Biochemist: The target is a bacterial cytoplasmic protein, possibly just one domain of it: MSSFGQQNGIDFSVDTNNLYREEGITDLKVASIRHLIPIKLDGSDDKTREAVFVGHTQLMSPSGPVPIQCALESKDLAGAVAEFPDAMNKAVEQLIEEARKHHQEQESRIVVPGRDTGGSGIIM

The starting minibinder is: SLYRIAERLEEFIENNDFSEESRIFLYIYLILLRIYIAAGGFVPPPGYEGYSAEDIRNNVERILSARSVEEVERRLASGSRFSRRVRRVLRQ

Structure prediction before any mutation:
């Protein structure tokens, strides 16, 4: 094992075992779907790995757009398109619920006052 | 780097007394930062190039530069489709 690569912290080597040909599909309105087709280094299809569809959209928030994405379960485009609306809605709800979980964890730690000012109005 | 600003944001959320709604928005940005860090800082797919890792970082930097909790909460309070979705989830 060489320490050479660890010293730099940046590795630009291409993972030749994880190559995909990517196709972008959009309705020019709400949907962006990435179709990731696994390939070998010679460019031929890699039948040992399954293709992936990833859905993308964005929602406008007070601080700018919030990008939303998730992997789609379907194995073909027609299925991915049909799945897209529910998948995006679930992804939005999961993002908000994850943020809510962080908030609930914060409240459960209230027994130790962590604020040195004792009030609001001070930001680092 | 993205991981450093994510640490600053998390500390910012923990060290200040934000309302529940504002805290949820700040956690959403923390979650977004962590998603981009896990992806290696790659730009979103075509059609989203206006919302790069740098855009998220700059938006978070603006939040972190605020002079008071009230200023942050005023910036986050607005009527948008996303804000209405957040409020709906909070009512559940």
């Amino acid at each position: 094992m060489s320490s050479f690569g660890q010293q730099n912290g940046i590795d630009f080597s291409v993972d030749t075992n994880n190559l995909y040909r990517e196709e972008g599909i959009t309705d020019l309105k709400v949907a962006s779907i990435r179709h990731l087709i696994p390939i070998k280094l010679d460019g031929s299809d890699d039948k040992t790995r399954e293709a992936v569809f990833v859905g993308h959209t964005q929602l406008m928030s007070p601080s700018g757009p919030v990008p939303i994405q998730c992997a789609l379960e379907s194995k073909d485009l027609a299925g991915a398109v049909a799945e897209f609306p529910d998948a995006m809605n679930k992804a939005v709800e999961q993002l908000i619920e994850e943020a809510r979980k962080h908030h609930q964890e914060q409240e459960s730690r209230i027994v130790v006052p962590g604020r040195d000012t004792g009030g609001s109005g001070i930001i680092m | 780097s993205l991981y450093r600003i994510a640490e600053r944001l998390e500390e910012f959320i923990e060290n200040n007394d934000f309302s529940e709604e504002s805290r949820i928005f700040l956690y959403i940005y923390l979650i977004l930062l962590r998603i981009y860090i896990a992806a290696g800082g790659f730009v979103p797919p075509p059609g989203y190039e206006g919302y790069s890792a740098e855009d998220i970082r700059n938006n978070v930097e603006r939040i972190l530069s605020a002079r008071s909790v009230e200023e942050v909460e005023r910036r986050l309070a607005s009527g948008s489709r996303f804000s209405r979705r957040v409020r709906r989830v909070l009512r559940q």

Structural biologist: Every structure and binding effect here is computed rather than measured.

Biochemist: Would tyrosine in place of the binder's Arg23, with leucine in place of Tyr27, hurt its grip on the target?

Structural biologist: Yes, predicted binding weakens. In the binder's second helix, Arg23 rests against target His103, and Tyr27 covers Ala99, His102 and His103. The mutant cannot be placed reliably, so losing the ring at 27 is only a suspected cause. The starting design remains our reference.

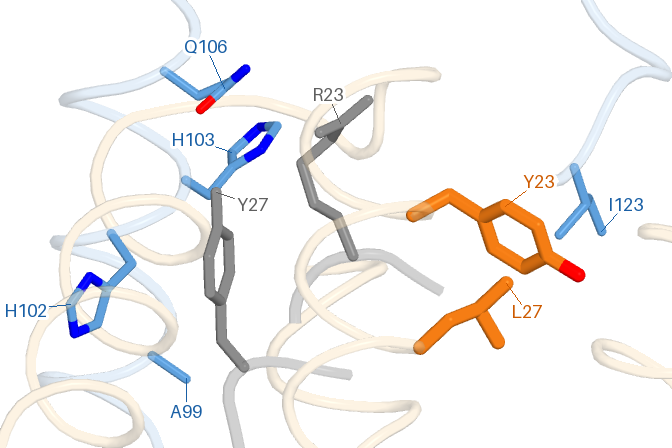
Tyr23 and Leu27, laid onto the earlier pose near target His102 and His103, with old side chains gray, new ones orange and target residues blue. Each close-up shows one of several predicted models, with close polar atoms joined by dashes; the description keeps to bonds found in a majority of the models.

Biochemist: Should I expect lysine in place of Asn16, tryptophan in place of Ile24 and asparagine in place of Tyr27 to change binding?

Structural biologist: Yes, for the worse, in the prediction, and no dependable pose emerges. Loop residue Asn16 has no consistent partner, but Ile24 fits against target Ala99, Arg100 and His103. Tryptophan may crowd that spot, while asparagine offers less surface than tyrosine.

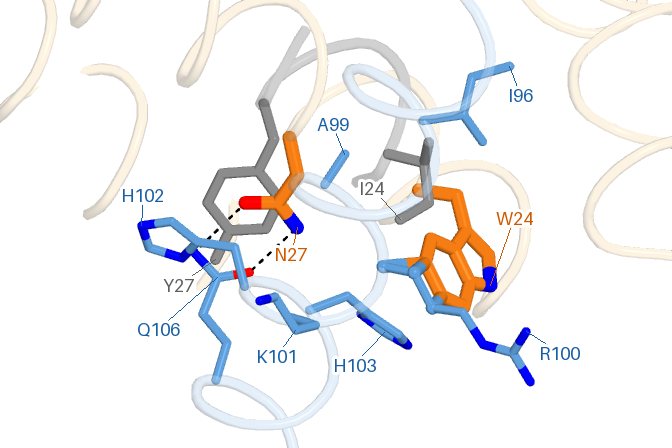
Trp24 and Asn27 near target Ala99, Arg100, His102 and His103.

Biochemist: True or false: tyrosine in place of Ile28 would favor binding.

Structural biologist: False; it is predicted to disfavor it. Ile28, on the second helix, meets the target's hydrophobic Leu95, Ile96 and Ala99. The mutant's placement is uncertain, but this lone substitution suggests that the patch suits isoleucine better than a long, polar-tipped ring.

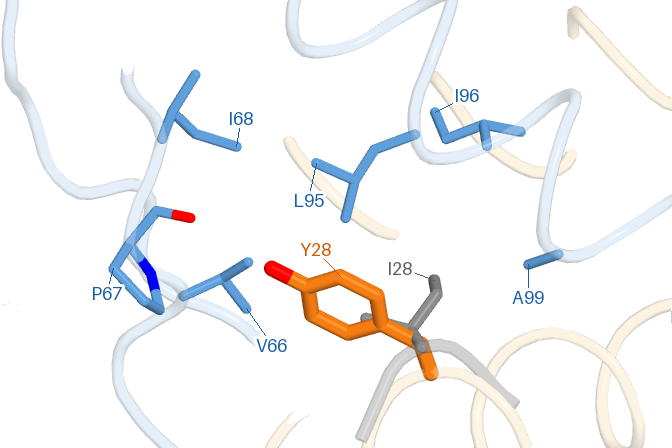
Tyr28 near target Leu95, Ile96 and Ala99.

Biochemist: With glutamine in place of Glu20 and glutamate in place of Ile31, does the mutant retain, exceed or fall short of the reference's binding?

Structural biologist: It is predicted to fall short, again without a trustworthy pose. Glu20 touches target His103, and Ile31 nestles among Leu95, Glu98, Ala99 and His102. A partly buried negative charge beside Glu98 could be costly, though the substitutions cannot be separated.

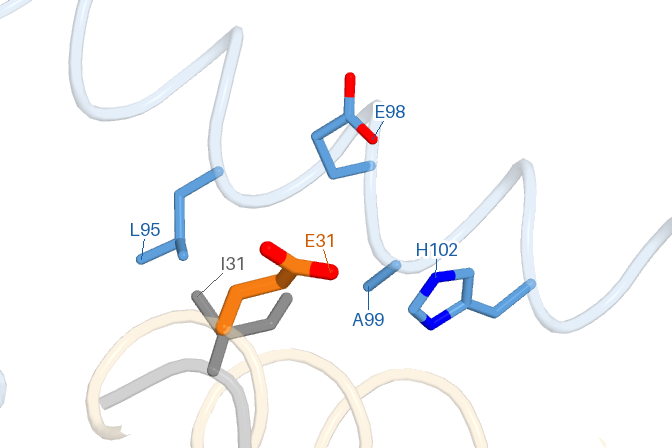
Glu31 near target Leu95, Glu98, Ala99 and His102.

Biochemist: True or false: leucine in place of Tyr29 makes a weaker binder.

Structural biologist: False, it is predicted to be stronger, and becomes the reference. Tyr29, on the second helix, hydrogen-bonds to Ser61 and touches Ser63 in a target loop; leucine holds neither steadily. However, the binder shifts, bringing its Glu14 to target Gln106 and its Leu76 to Pro62 and Ser63. Removing the ring may let it settle better.

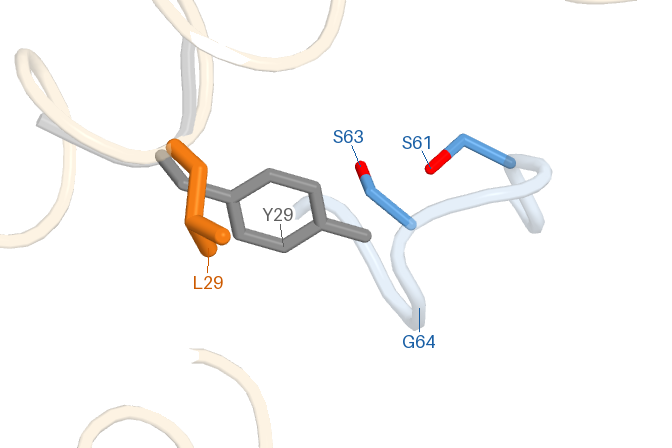
Leu29 near target Ser61 and Ser63.

Biochemist: Is the binder tighter or looser with arginine in place of Asn59 and threonine in place of Ser83?

Structural biologist: Tighter, as modelled, so both carry forward. From the third helix, Asn59 only grazes the target loop, whereas the longer arginine lies along Gly64 and Pro65 and hydrogen-bonds to the backbone of Ser63 and Pro65. Binder Tyr51 also gains a hydrogen bond to Gln58. Position 83 just brushes Pro62 either way, so arginine is the likelier contributor, though it is not isolated.

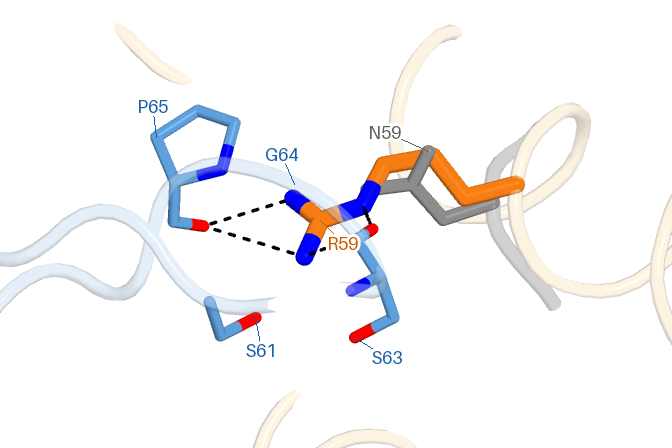
Arg59 beside target Ser63, Gly64 and Pro65.

Biochemist: Would leucine in place of both Arg23 and Ile28, with glutamine in place of Ser80, hurt binding?

Structural biologist: Yes, the model expects weaker binding. Leu23 still touches target His103. Leu28 keeps Leu95 but trades Val66 for Ala99, and Gln80 loses serine's faint contact with the target loop. Binder Glu14 and Phe82 also lose Gln106 and Ile96, respectively. Contacts appear elsewhere, however, and no single cause stands out.

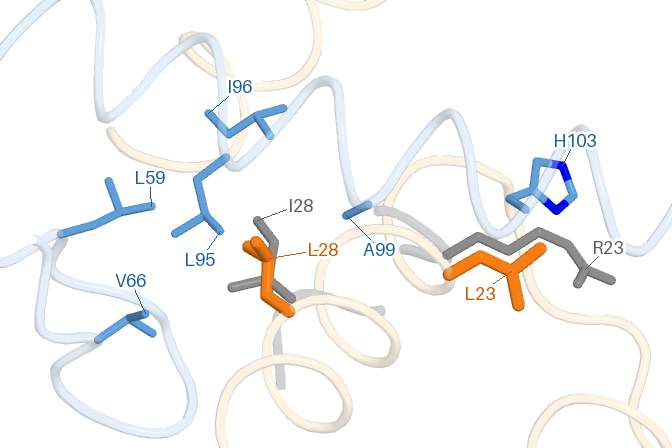
Leu23 and Leu28 with target His103, Leu95 and Ala99.

Biochemist: Should methionine in place of Leu32, phenylalanine in place of Ser78 and alanine in place of Phe82 leave binding intact?

Structural biologist: No, it is expected to worsen. Phe82, on the fifth helix, spans target Leu59, Ser61, Val66 and Ile96; alanine reaches only Leu59 and Ser61, probably leaving a hydrophobic gap. As the binder shifts, position 32 moves from Pro67 to Val66, and Phe78 loses serine's light touch on Pro62.

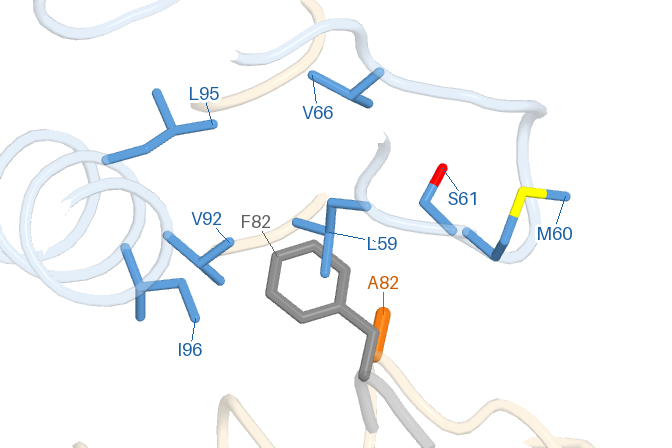
Ala82 near target Leu59, Ser61, Val66 and Ile96.

Biochemist: True or false: tryptophan in place of Phe25, valine in place of Ile31 and alanine in place of Arg59 would favor binding.

Structural biologist: False; predicted binding is far worse, with no reliable pose. Phe25 normally leans on target Pro62, and tryptophan is bulkier. Valine shortens the side chain facing Leu95 and Ala99, and alanine cannot make arginine's hydrogen bonds to the loop. Any of these could contribute.

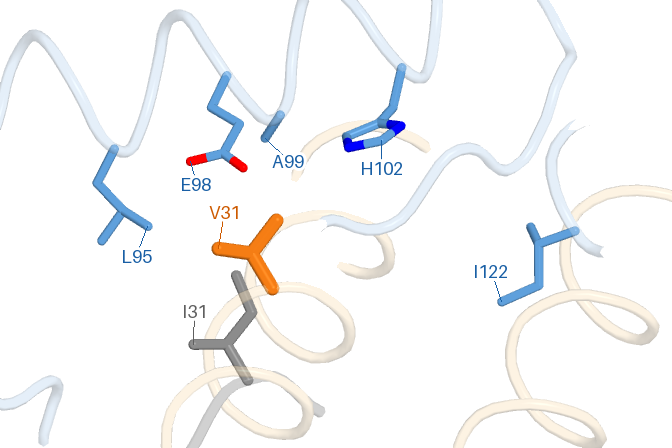
Val31 near target Leu95, Glu98, Ala99 and His102.

Biochemist: Does binding match, exceed or fall short of the reference with alanine in place of Ile31, tryptophan in place of Tyr48 and histidine in place of Leu76?

Structural biologist: It is computed to fall far short. Ala31 loses isoleucine's whole footprint on the target helix. Trp48, in a binder loop, keeps Pro67 but loses Gln69, while His76 still meets Pro62. Position 31 looks the likeliest cause, since every replacement there accompanies a decline, although always alongside other substitutions.

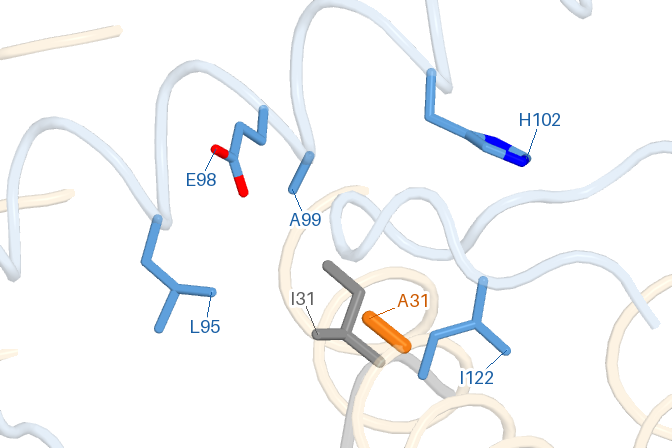
Ala31 facing target Leu95, Glu98, Ala99 and His102.

Biochemist: True or false: serine in place of Ala77 weakens the binder.

Structural biologist: False; predicted binding barely shifts. Neither residue, on the fourth helix, steadily contacts the target, so the added hydroxyl seems to matter little. The reference keeps alanine.

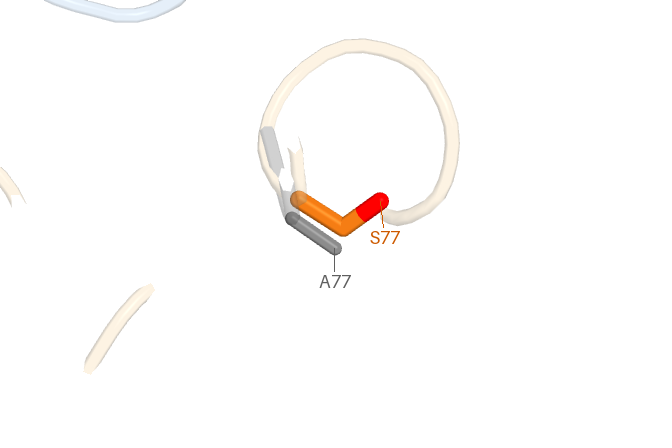
Ser77, with no target residue close enough to draw.

Biochemist: Is binding tighter or looser with glutamate in place of Arg23, isoleucine in place of Pro46 and methionine in place of Arg75?

Structural biologist: Neither; predicted affinity roughly matches the reference, which stays. Glu23 hydrogen-bonds to target His103 where arginine merely rests on it. Ile46 touches Thr26 but loses proline's backbone hydrogen bond to Gln69, and position 75 still skims Pro62. The shifted binder gains hydrogen bonds to Gln106 while its Tyr48 loses Pro67 and Gln69, so the changes may cancel.

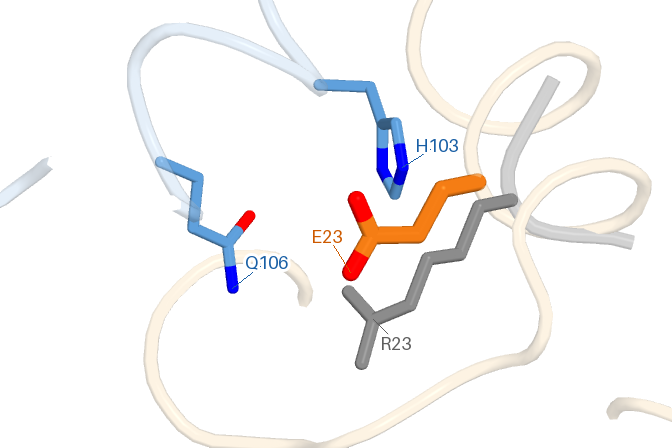
Glu23 near target His103 and Gln106.

Biochemist: Would tyrosine in place of Glu20, asparagine in place of Leu29 and threonine in place of Arg59 hurt the grip?

Structural biologist: Yes, modelled binding weakens. Tyr20 touches target His103 but forfeits the salt bridge that Glu20 makes with Arg100 in this reference. Asn29 hardly reaches Ser63, which leucine now contacts. Thr59 touches Ser63 without arginine's backbone hydrogen bonds, and binder Tyr51 loses its bond to Gln58. Those polar losses plausibly add up.

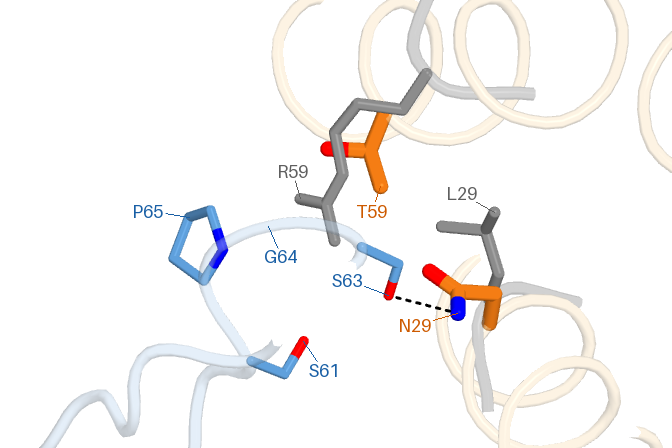
Thr59 and Asn29 near target Ser63, Gly64 and Pro65.

Biochemist: Should I expect arginine in place of Ile35, serine in place of Ala77 and leucine in place of Arg85 to change binding?

Structural biologist: Yes, for the better, by prediction, making this the reference. Ile35 has no steady partner, but arginine reaches from the second helix to form a salt bridge with target Glu98. On the fifth helix, Leu85 only brushes Leu59, Val92 and Ile96, giving up arginine's hydrogen bonds to Asn89 and salt bridge with Glu93. Ser77 makes no contact and changes little alone, so the gain probably comes from 35, 85 or both.

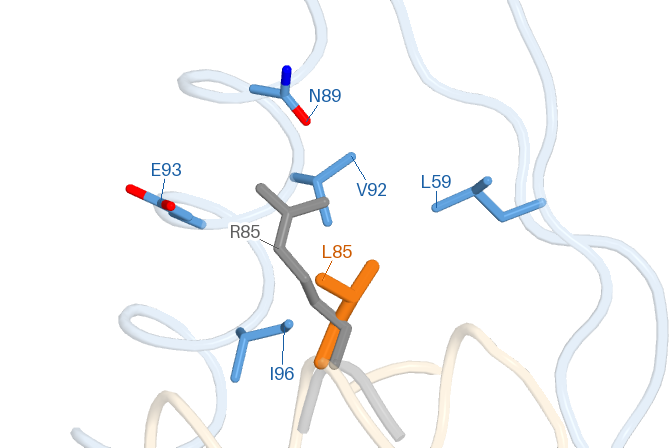
Leu85 near target Leu59, Val92 and Ile96.

Biochemist: True or false: threonine in place of Glu14, glutamate in place of Leu29 and alanine in place of Ile56 would favor binding.

Structural biologist: True, as predicted, and all three join the reference. Thr14, on the first helix, still touches target Gln106 but loses glutamate's hydrogen bond. Glu29 accepts a hydrogen bond from Ser63, which leucine by now only grazes. Position 56 stays off the interface, while binder Leu32 trades Pro67 for Leu95. The new bond may help, but the credit cannot be assigned.

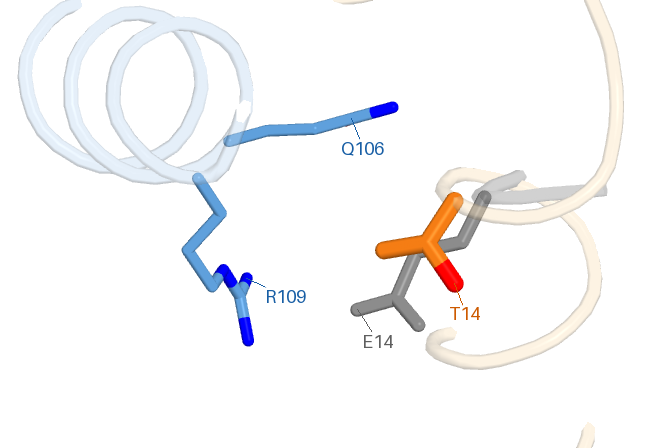
Thr14 near target Gln106 and Arg109.

Biochemist: With leucine in place of Ile28, proline in place of Arg35 and phenylalanine in place of Leu85, is the reference's binding retained, exceeded or missed?

Structural biologist: Missed by a wide margin, in the prediction. Leu28 keeps target Leu95, and Phe85 extends leucine's Val92 contact to Glu93 and Ile96. Pro35 loses the salt bridge with Glu98, although binder Arg34 takes it over. The binder shifts, and its Ile31 loses Leu95 and His102. Proline lacks a backbone hydrogen-bond donor and may distort this central helix, though the other substitutions could also matter.

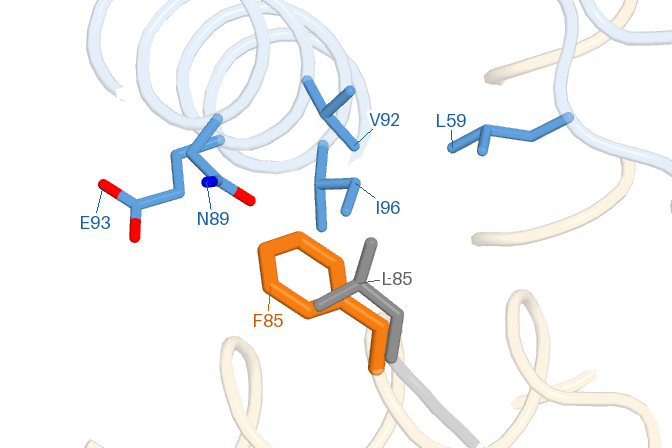
Phe85 beside target Val92, Glu93 and Ile96.

Biochemist: True or false: tyrosine in place of Phe82 makes a weaker binder.

Structural biologist: False; computed binding hardly moves, and the reference stands. Either ring covers target Leu59, Ser61 and Val66, so the hydroxyl seems tolerated. Elsewhere, binder Glu29 loses its hydrogen bond to Ser63, suggesting that this bond is not essential.

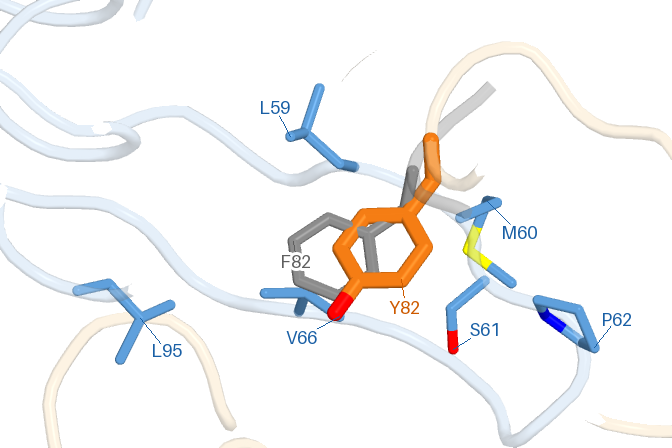
Tyr82 against target Leu59, Ser61 and Val66.

Biochemist: Which design is best overall?

Structural biologist: The one carrying Thr14, Glu29, Arg35, Ala56, Arg59, Ser77, Thr83 and Leu85. It is predicted to bind far better than the start, with a confidently modelled interface: SLYRIAERLEEFITNNDFSEESRIFLYIELILLRRYIAAGGFVPPPGYEGYSAEDARNRVERILSARSVEEVERRLSSGSRFTRLVRRVLRQ

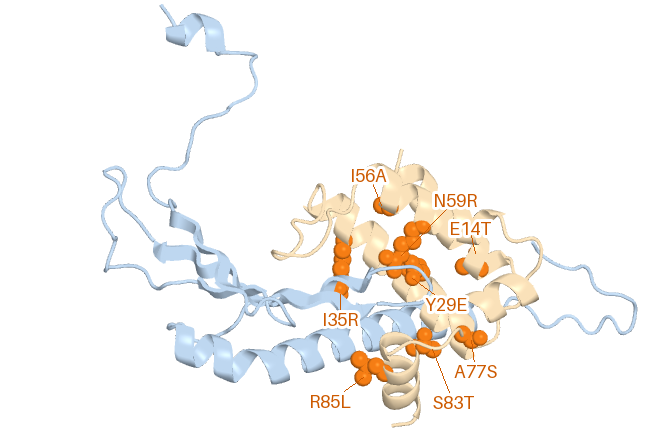
The final complex, with the target pale blue, the binder pale orange and side chains that differ from the start as orange spheres.

Biochemist: What does this target want from a binder?

Structural biologist: The predictions favor a largely hydrophobic face against the target helix from Val92 to His103. Binder Ile24, Tyr27, Ile28, Ile31 and Leu32 supply its center, supported by Leu85, Val86, Val89 and Leu90. An aromatic ring at 82, phenylalanine or tyrosine, covers target Leu59 and Val66. Around the edge, they favor long polar side chains: Arg35 for target Glu98 and Arg59 for the loop backbone at Pro65. Position 29, facing Ser63, does better with leucine than tyrosine, and the best design has glutamate there.

They disfavor tyrosine at 28. Less certainly, because these substitutions come in groups, avoid leucine at 28, tryptophan at 24, losing the ring at 27 or 82, shrinking or charging 31, shortening Arg59, and proline at 35.